Interviewer: What surface does the binder cover on this target, a MarR family winged helix-turn-helix transcriptional regulator from Burkholderiales?

Designer: A mostly helical one, where methionines, leucines and phenylalanines lie among arginines and glutamines. The 63-residue minibinder has three helices and meets it mainly with the first two. All structures and binding effects here are inferred by computation, not measured.

Interviewer: The target sequence is: MVMEVIPTVMDAIRQSMRHSAGDHLSVPQFRCLNFIERQPGCSIGDVAGFLGVTMPTASAMADRLVRAGLVLPQTASDDRRRSQLQPTDSGRAQLAQIQQGAQGDLEEALATCTRKELQTLQAGLAILRRTFRPDIERP

The starting binder, our first lead, is: MTESERELFYASKTGLRYIVAMVKGELDKEKRSATFDFIFGFADAEDPEEAWKVLLNFLKAIS

In silico complex, binder last:
């Protein structure tokens, strides 16, 4: 029962979030900008490692964010592999707008649940925390 | 249940717990940001390996 319900709920959330992904950014670009905002001064290599993409892909993603005015431009003498990425004020504002929209959608979705349904969900999540540790087991 | 379905299940329970906490205003800025990366990365993942990487990033960020 619980092993069926949790994935089903996450699939519904997944579909909702695909719709509310930012109008101006792809999800990978949002994740890139979000990471840079959390880790100001990070390198292209840090982005590549975080997103699980190649260095050229991460560089292209960062370049697009620079052209959009969301990340500070690099100087001509900077080594891209050692670049220090910084969000702009516009980048921080765009990120906040996307996050607030997604949070609002989640708040609205949860507002459709009855009190009993919310209590059932909270109890189920407490059982799962007790039963399954945060680590992932493999066969 | 396949290996990828098992991995998504474990990510889903932890992620759902943090989503509820976020909606209730109970997360600090760092955990809130990590939760958004999980939500969007999980939604965008097209295969289990992508989903697994999103999970690992999330678990690392909230530890």
């Amino acid at each position: 029962m619980v092993m069926e319900v949790i994935p089903t709920v996450m699939d519904a959330i997944r579909q909702s979030m695909r719709h509310s992904a930012g109008d101006h950014l792809s999800v990978p670009q949002f994740r890139c900008l979000n990471f840079i905002e959390r880790q100001p001064g990070c390198s292209i290599g840090d982005v590549a490692g975080f997103l699980g993409v190649t260095m050229p892909t991460a560089s292209a993603m960062a370049d697009r964010l620079v052209r959009a005015g969301l990340v500070l431009p690099q100087t001509a003498s900077d080594d891209r592999r050692r670049s220090q990425l910084q969000p702009t004020d516009s980048g921080r504002a765009q990120l906040a707008q996307i996050q607030q929209g997604a949070q609002g959608d989640l708040e609205e979705a949860l507002a459709t649940c009855t009190r009993k349904e919310l209590q059932t969900l909270q109890a189920g999540l407490a059982i799962l925390r007790r039963t399954f540790r945060p680590d992932i087991e493999r066969p | 249940m396949t290996e990828s379905e098992r991995e998504l299940f474990y990510a889903s329970k932890t992620g759902l717990r943090y989503i509820v906490a976020m909606v209730k205003g109970e997360l600090d800025k760092e955990k809130r940001s990590a939760t958004f990366d999980f939500i969007f990365g999980f939604a965008d993942a097209e295969d289990p390996e992508e989903a697994w990487k999103v999970l690992l990033n999330f678990l690392k960020a909230i530890s």

Does predicted binding rise after the binder swaps K13→F, S33→Q and N57→M?

Designer: No, it falls. On helix 1, F13 reaches beyond the target's L128 to I6, L125 and R129. But Q33 loses a hydrogen bond to target N34, and M57 loses one to the backbone of target F50. Those losses may outweigh the added packing, though no single swap can be blamed.

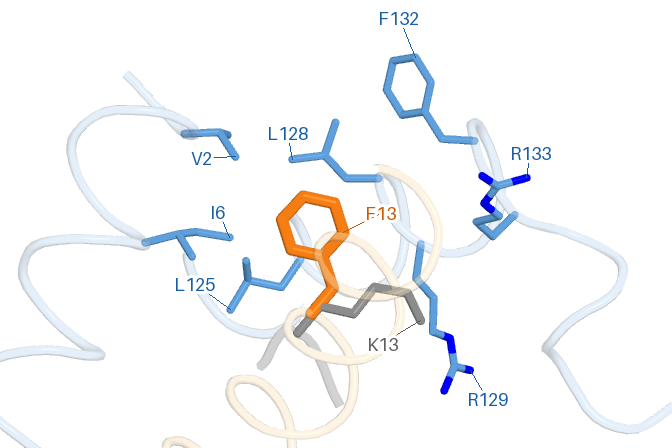
K13→F near target I6, L125, L128 and R129, with the old side chain gray, the new one orange and target residues blue. The close-ups each come from a single predicted structure, whose polar contacts are dashed; the text follows the consensus of the predictions, so the two can differ.

Interviewer: Would R6→V, E30→R and V54→L make the binder better?

Designer: Probably not; it looks far worse, with no reliable placement on the target. Binder R6 and V54 hardly engage it, whereas E30 forms a salt bridge with target R38. Reversing that charge could cause repulsion, but this round doesn't isolate it.

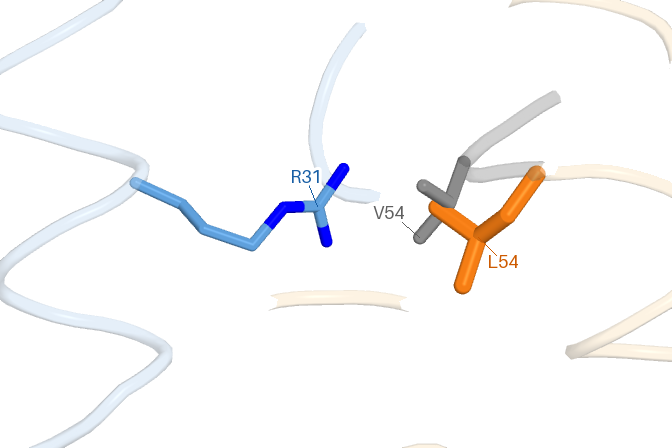
V54→L beside target R31.

Interviewer: Is the K53→I variant predicted to be the better binder?

Designer: No, it is predicted worse. On helix 3, K53 only grazes target G52, and isoleucine finds no lasting partner. The contacts don't explain the drop.

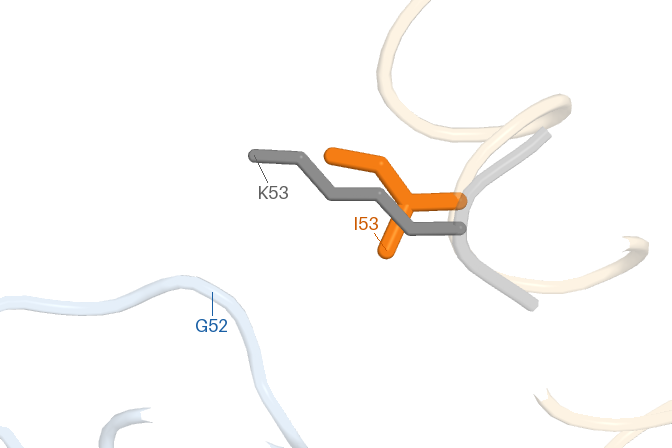
K53→I beside target G52.

Interviewer: Does computed binding rise after K13→M?

Designer: Yes, it rises sharply, and this becomes the current lead. Methionine keeps the contact with target L128 and adds R129, while binder L8 and S12 settle against target P7, and binder L16 against target I6. A flexible, uncharged chain probably suits this greasy patch better than a positive lysine beside an arginine.

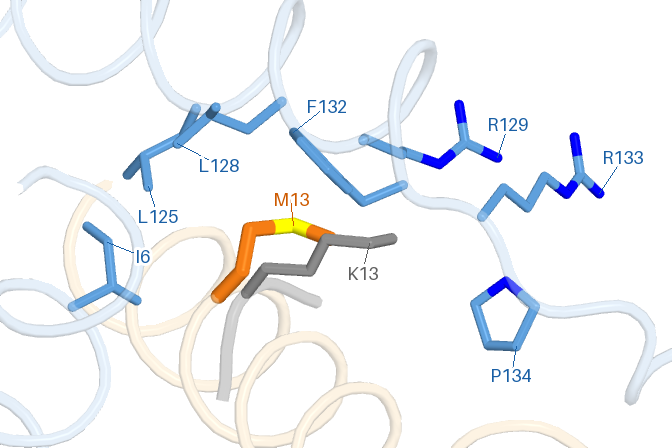
K13→M among target I6, L125, L128 and R129.

Interviewer: Would M13→V improve on that?

Designer: Probably not; it looks unchanged. Valine still lies against target L128 and R129 and adds L125, suggesting that a smaller nonpolar chain can do the same job. The current lead keeps methionine.

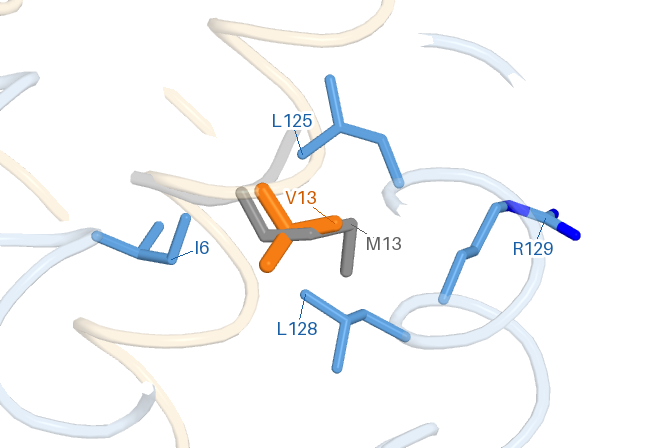
M13→V with target I6, L125, L128 and R129.

Interviewer: Is the variant with Y10→L, M13→Y and F36→Q predicted to bind better?

Designer: No, far worse, and its position on the target becomes uncertain. In the current lead, Y10 meets target P134 and I136, M13 meets target L128 and R129, and F36 nestles among target F30, Q99, A102 and Q103. The swaps touch all three patches, so their effects can't be separated.

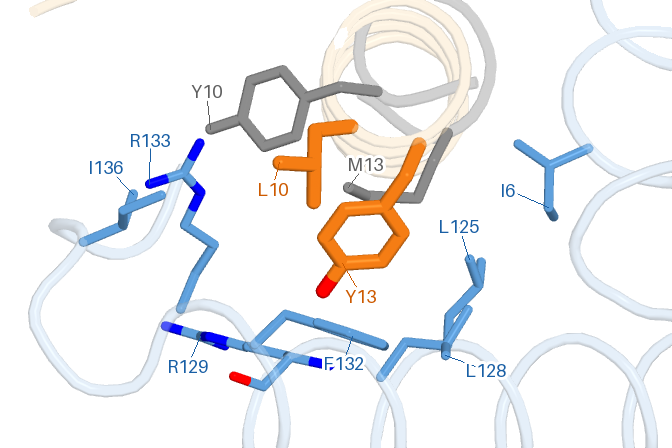
M13→Y and Y10→L near target L128, R129, F132 and I136.

Interviewer: Does predicted binding go up after D37→T?

Designer: No, it falls steeply. On binder helix 2, D37 rests against target R31 and F50 and forms a salt bridge with that arginine. With neutral threonine, no convincing bound arrangement emerges, which suggests the charge pair helps anchor the helix.

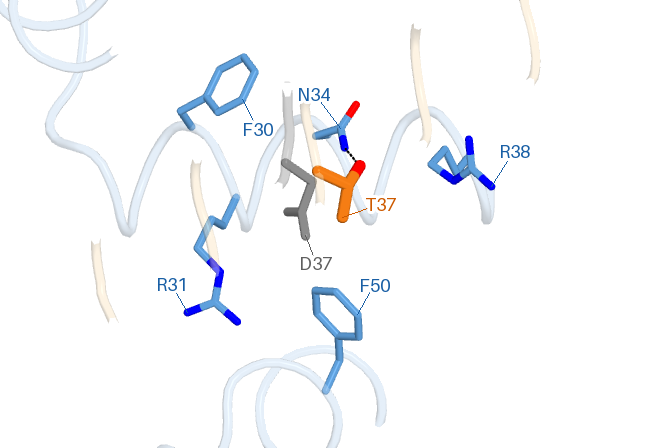
D37→T near target R31, N34 and F50.

Interviewer: Would I19→L make the binder better?

Designer: Probably not; it looks far worse. Both side chains reach from helix 1 to target M10, I13 and L106, so their partners don't explain the gap. Elsewhere, binder L16 leaves target I6 and binder R32 loses its hydrogen bond to target Q99. Leucine's different branching may shift how the helices sit.

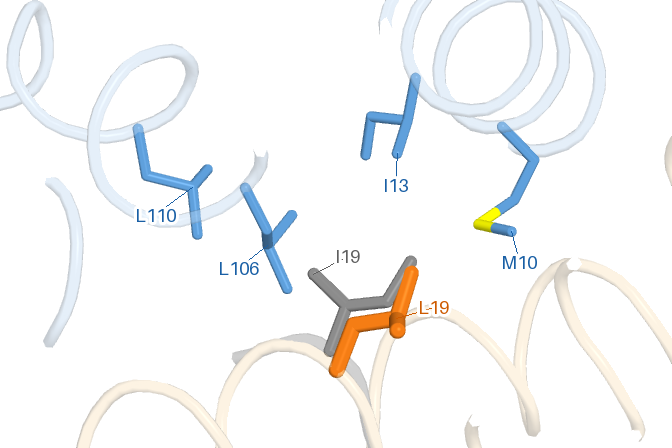
I19→L among target M10, I13, L106 and L110.

Interviewer: Is the variant with R17→E, I39→L and V54→L predicted to be the better binder?

Designer: Yes, it is predicted better, and all three join M13 in the current lead. Binder R17 puts a positive charge near target R129, whereas E17 makes a salt bridge with it. Binder T14 also gains a hydrogen bond to that arginine, and binder Y10 one to the backbone of target F132. L39 still meets target M17, and L54 still only brushes target R31. The charge reversal is the likeliest cause, though it isn't tried alone.

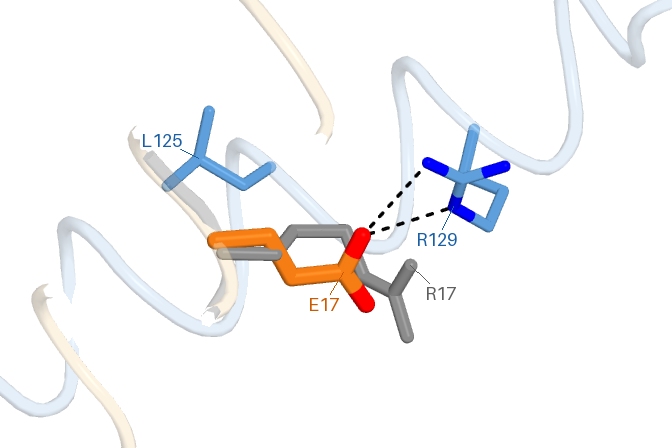
R17→E beside target L125 and R129.

Interviewer: Does modelled binding rise after D37→K?

Designer: No, it falls a long way. The lysine pairs with the target's E37, giving up target R31 and F50. As with threonine, losing the R31 pairing appears costly, and a salt bridge elsewhere doesn't seem to replace it.

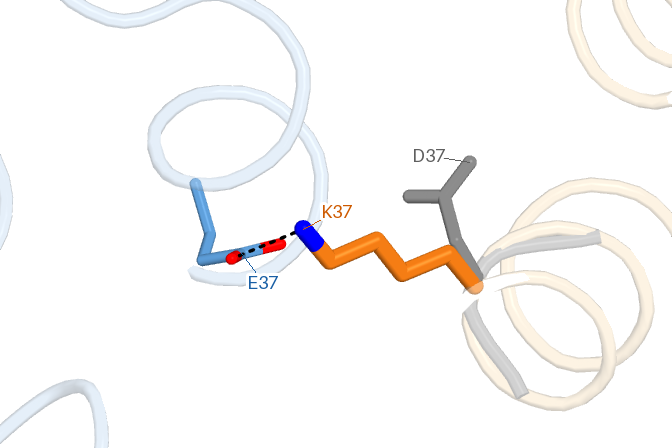
D37→K beside target E37, with the old binder laid onto the new pose.

Interviewer: Would A43→S improve the binder?

Designer: Probably not; it looks much the same. Either residue on helix 2 touches target R14 and makes a backbone hydrogen bond to target R18. The added hydroxyl finds no new partner, and alanine stays.

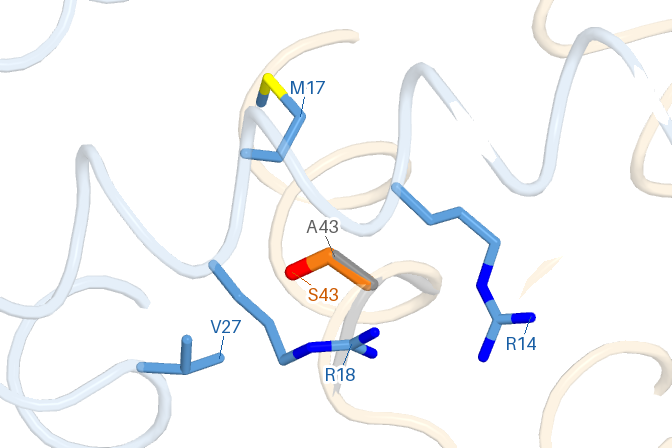
A43→S near target R14, M17, R18 and V27.

Interviewer: Is the Y10→W variant predicted to bind better?

Designer: No, it is predicted comparable. Tryptophan lies against target R129 and F132, but gives up tyrosine's contact with P134 and its hydrogen bond to the F132 backbone. The exchange seems roughly even, and the current lead keeps Y10.

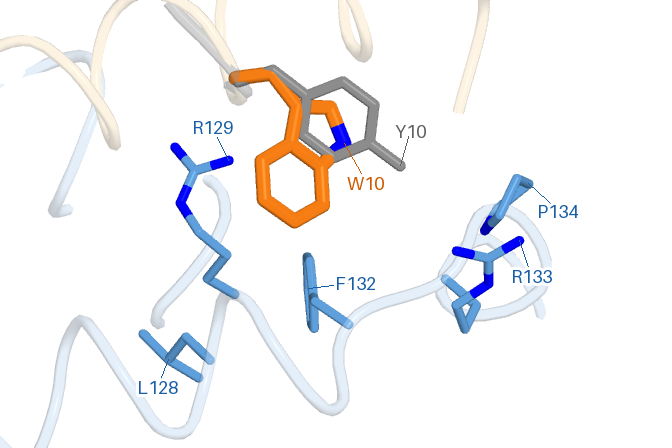
Y10→W near target R129, F132 and P134.

Interviewer: Does predicted binding rise after S12→A, L16→A and N57→Y?

Designer: No, it falls. A12 keeps target M10 but loses I6 and P7, and A16 keeps target L125 but loses I6, V9 and M10. Y57 sits more fully on target F50. Thinner packing along helix 1 plausibly outweighs that gain, though each swap's share is unknown.

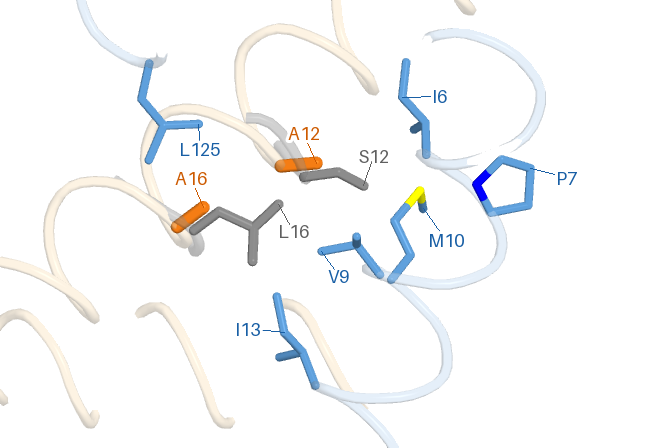
L16→A and S12→A with target I6, P7, V9, M10 and L125.

Interviewer: Would F36→T make the binder better?

Designer: Probably not; it looks far worse. Threonine still touches target F30 and Q99 but no longer A102 or Q103, and binder R32 loses its hydrogen bonds to both glutamines. The large ring probably fills a space between target helices that a small polar chain cannot, which also fits the round containing F36→Q.

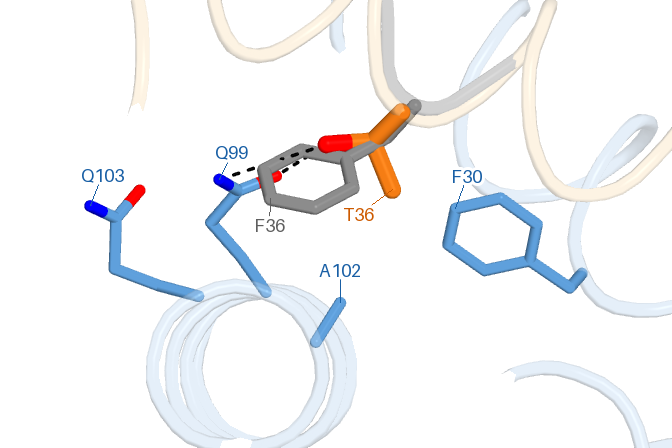
F36→T among target F30, Q99, A102 and Q103.

Interviewer: Is the S12→V variant predicted to be the better binder?

Designer: No, it is predicted worse. Serine fits against target I6, P7 and M10, while valine meets V9 and M10. Binder L8 and F9 both come away from target P7, so the branched chain may disturb a close approach between helices.

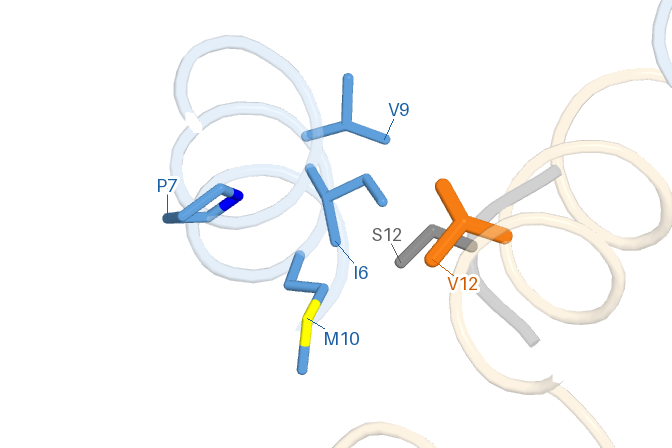
S12→V beside target I6, P7, V9 and M10.

Interviewer: Does computed binding rise after S12→Y?

Designer: No, it falls. Tyrosine keeps serine's partners, target I6, P7 and M10, yet binder L8 and F9 again lose target P7. That also happens in the round containing S12→A, so size may not be the whole story; serine's particular fit seems to matter.

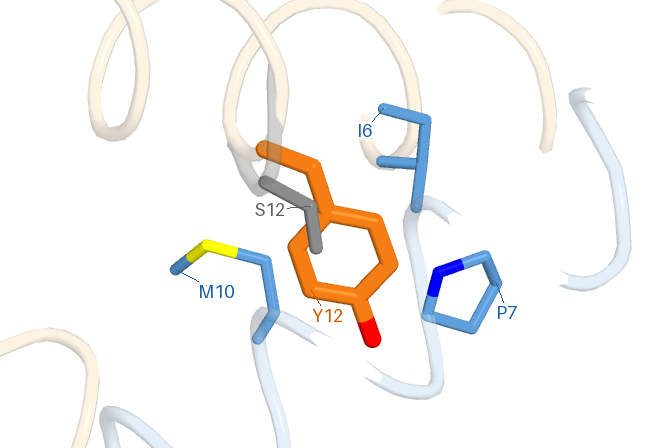
S12→Y beside target I6, P7 and M10.

Interviewer: Would M13→V, K24→L and R32→I improve the binder?

Designer: Probably not; it looks worse. L24 gains packing and a backbone hydrogen bond with target R115, but loses lysine's hydrogen bonds to target Q119 and Q122. I32 loses arginine's bonds to target Q99 and Q103. V13 has the same partners as in its earlier, neutral round, so suspicion falls on the other two swaps.

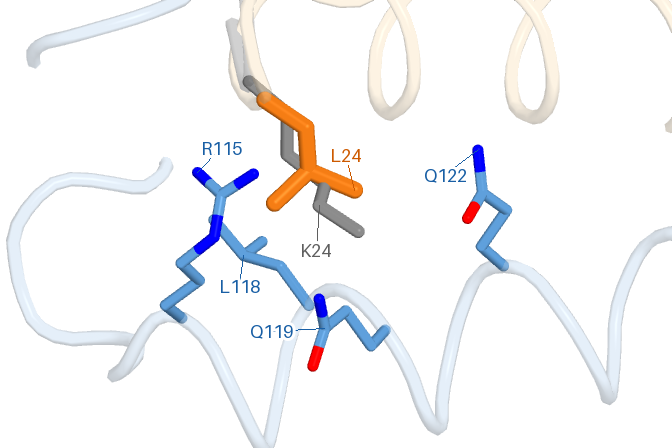
K24→L near target R115, L118, Q119 and Q122.

Interviewer: Is the L16→I variant predicted to bind better?

Designer: No, it is predicted comparable, so leucine stays. Both isomers contact target I6, V9, M10 and L125. Binder position 16 appears to tolerate a change of branching that position 19 does not.

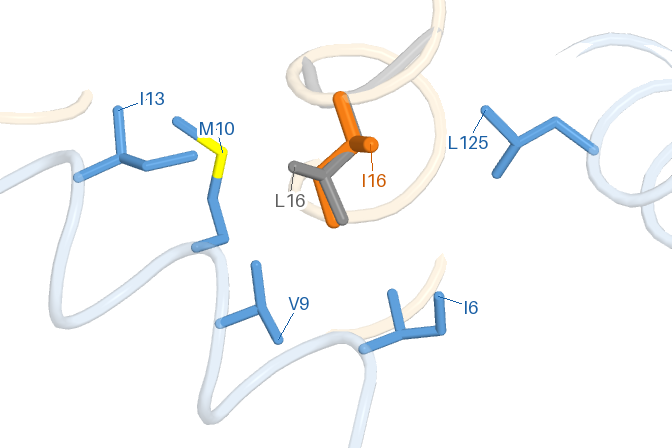
L16→I among target I6, V9, M10 and L125.

Interviewer: Does predicted binding rise after L16→Y, F42→E and L56→I?

Designer: No, it falls heavily. Y16 gains a hydrogen bond to target R14 but loses I6 and V9. E42 forms a salt bridge with target R14, at the cost of phenylalanine's packing on M10 and R14 and a backbone hydrogen bond. Binder position 56 has little contact either way. The new polar links probably cannot repay the lost nonpolar packing, though no swap is isolated.

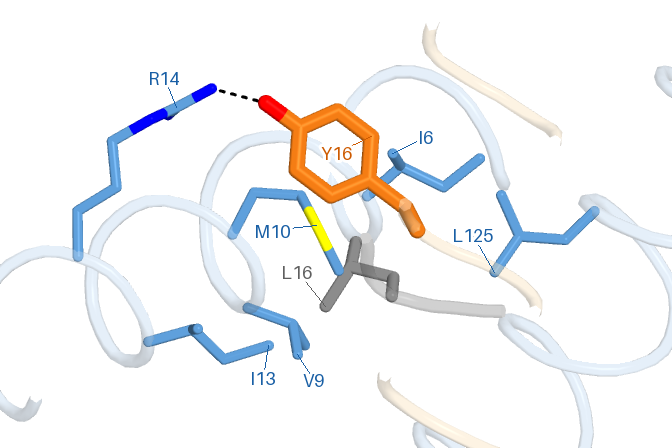
L16→Y near target I6, V9, M10, R14 and L125.

Interviewer: Which design comes out best overall?

Designer: The one carrying K13→M, R17→E, I39→L and V54→L. It is predicted to bind far better than the start, with a confidently modelled interface.

Its sequence is: MTESERELFYASMTGLEYIVAMVKGELDKEKRSATFDFLFGFADAEDPEEAWKLLLNFLKAIS

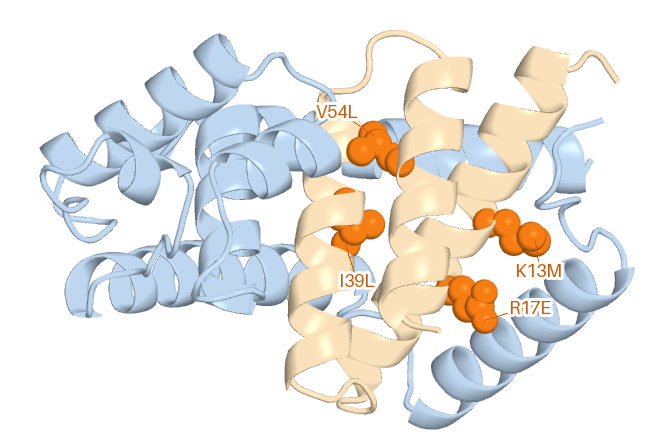
The whole final complex, with the target pale blue, the binder pale orange and side chains that differ from the start as orange spheres.

Interviewer: What does this target want from a binder?

Designer: On binder helix 1, the predictions favor a closely fitted, mostly nonpolar face. That means methionine or valine at 13 against target L128 and R129, leucine or isoleucine at 16, and isoleucine at 19 against target M10, I13 and L106. They prefer serine at 12, accept tyrosine or tryptophan at 10, and appear to favor glutamate at 17 opposite target R129.

On helix 2, they favor phenylalanine at 36 and aspartate at 37, paired with target R31. With less certainty, since the evidence comes from combined swaps, they favor keeping binder F42 on target M10, and binder K24 and R32 hydrogen-bonded to the target's glutamines.

They argue against lysine at binder position 13 or 37, leucine at 19, extra bulk at 12 and a small polar chain at 36. Even when a swap adds a hydrogen bond or salt bridge, the predictions tend to disfavor it if established packing or the pairing with target R31 is lost.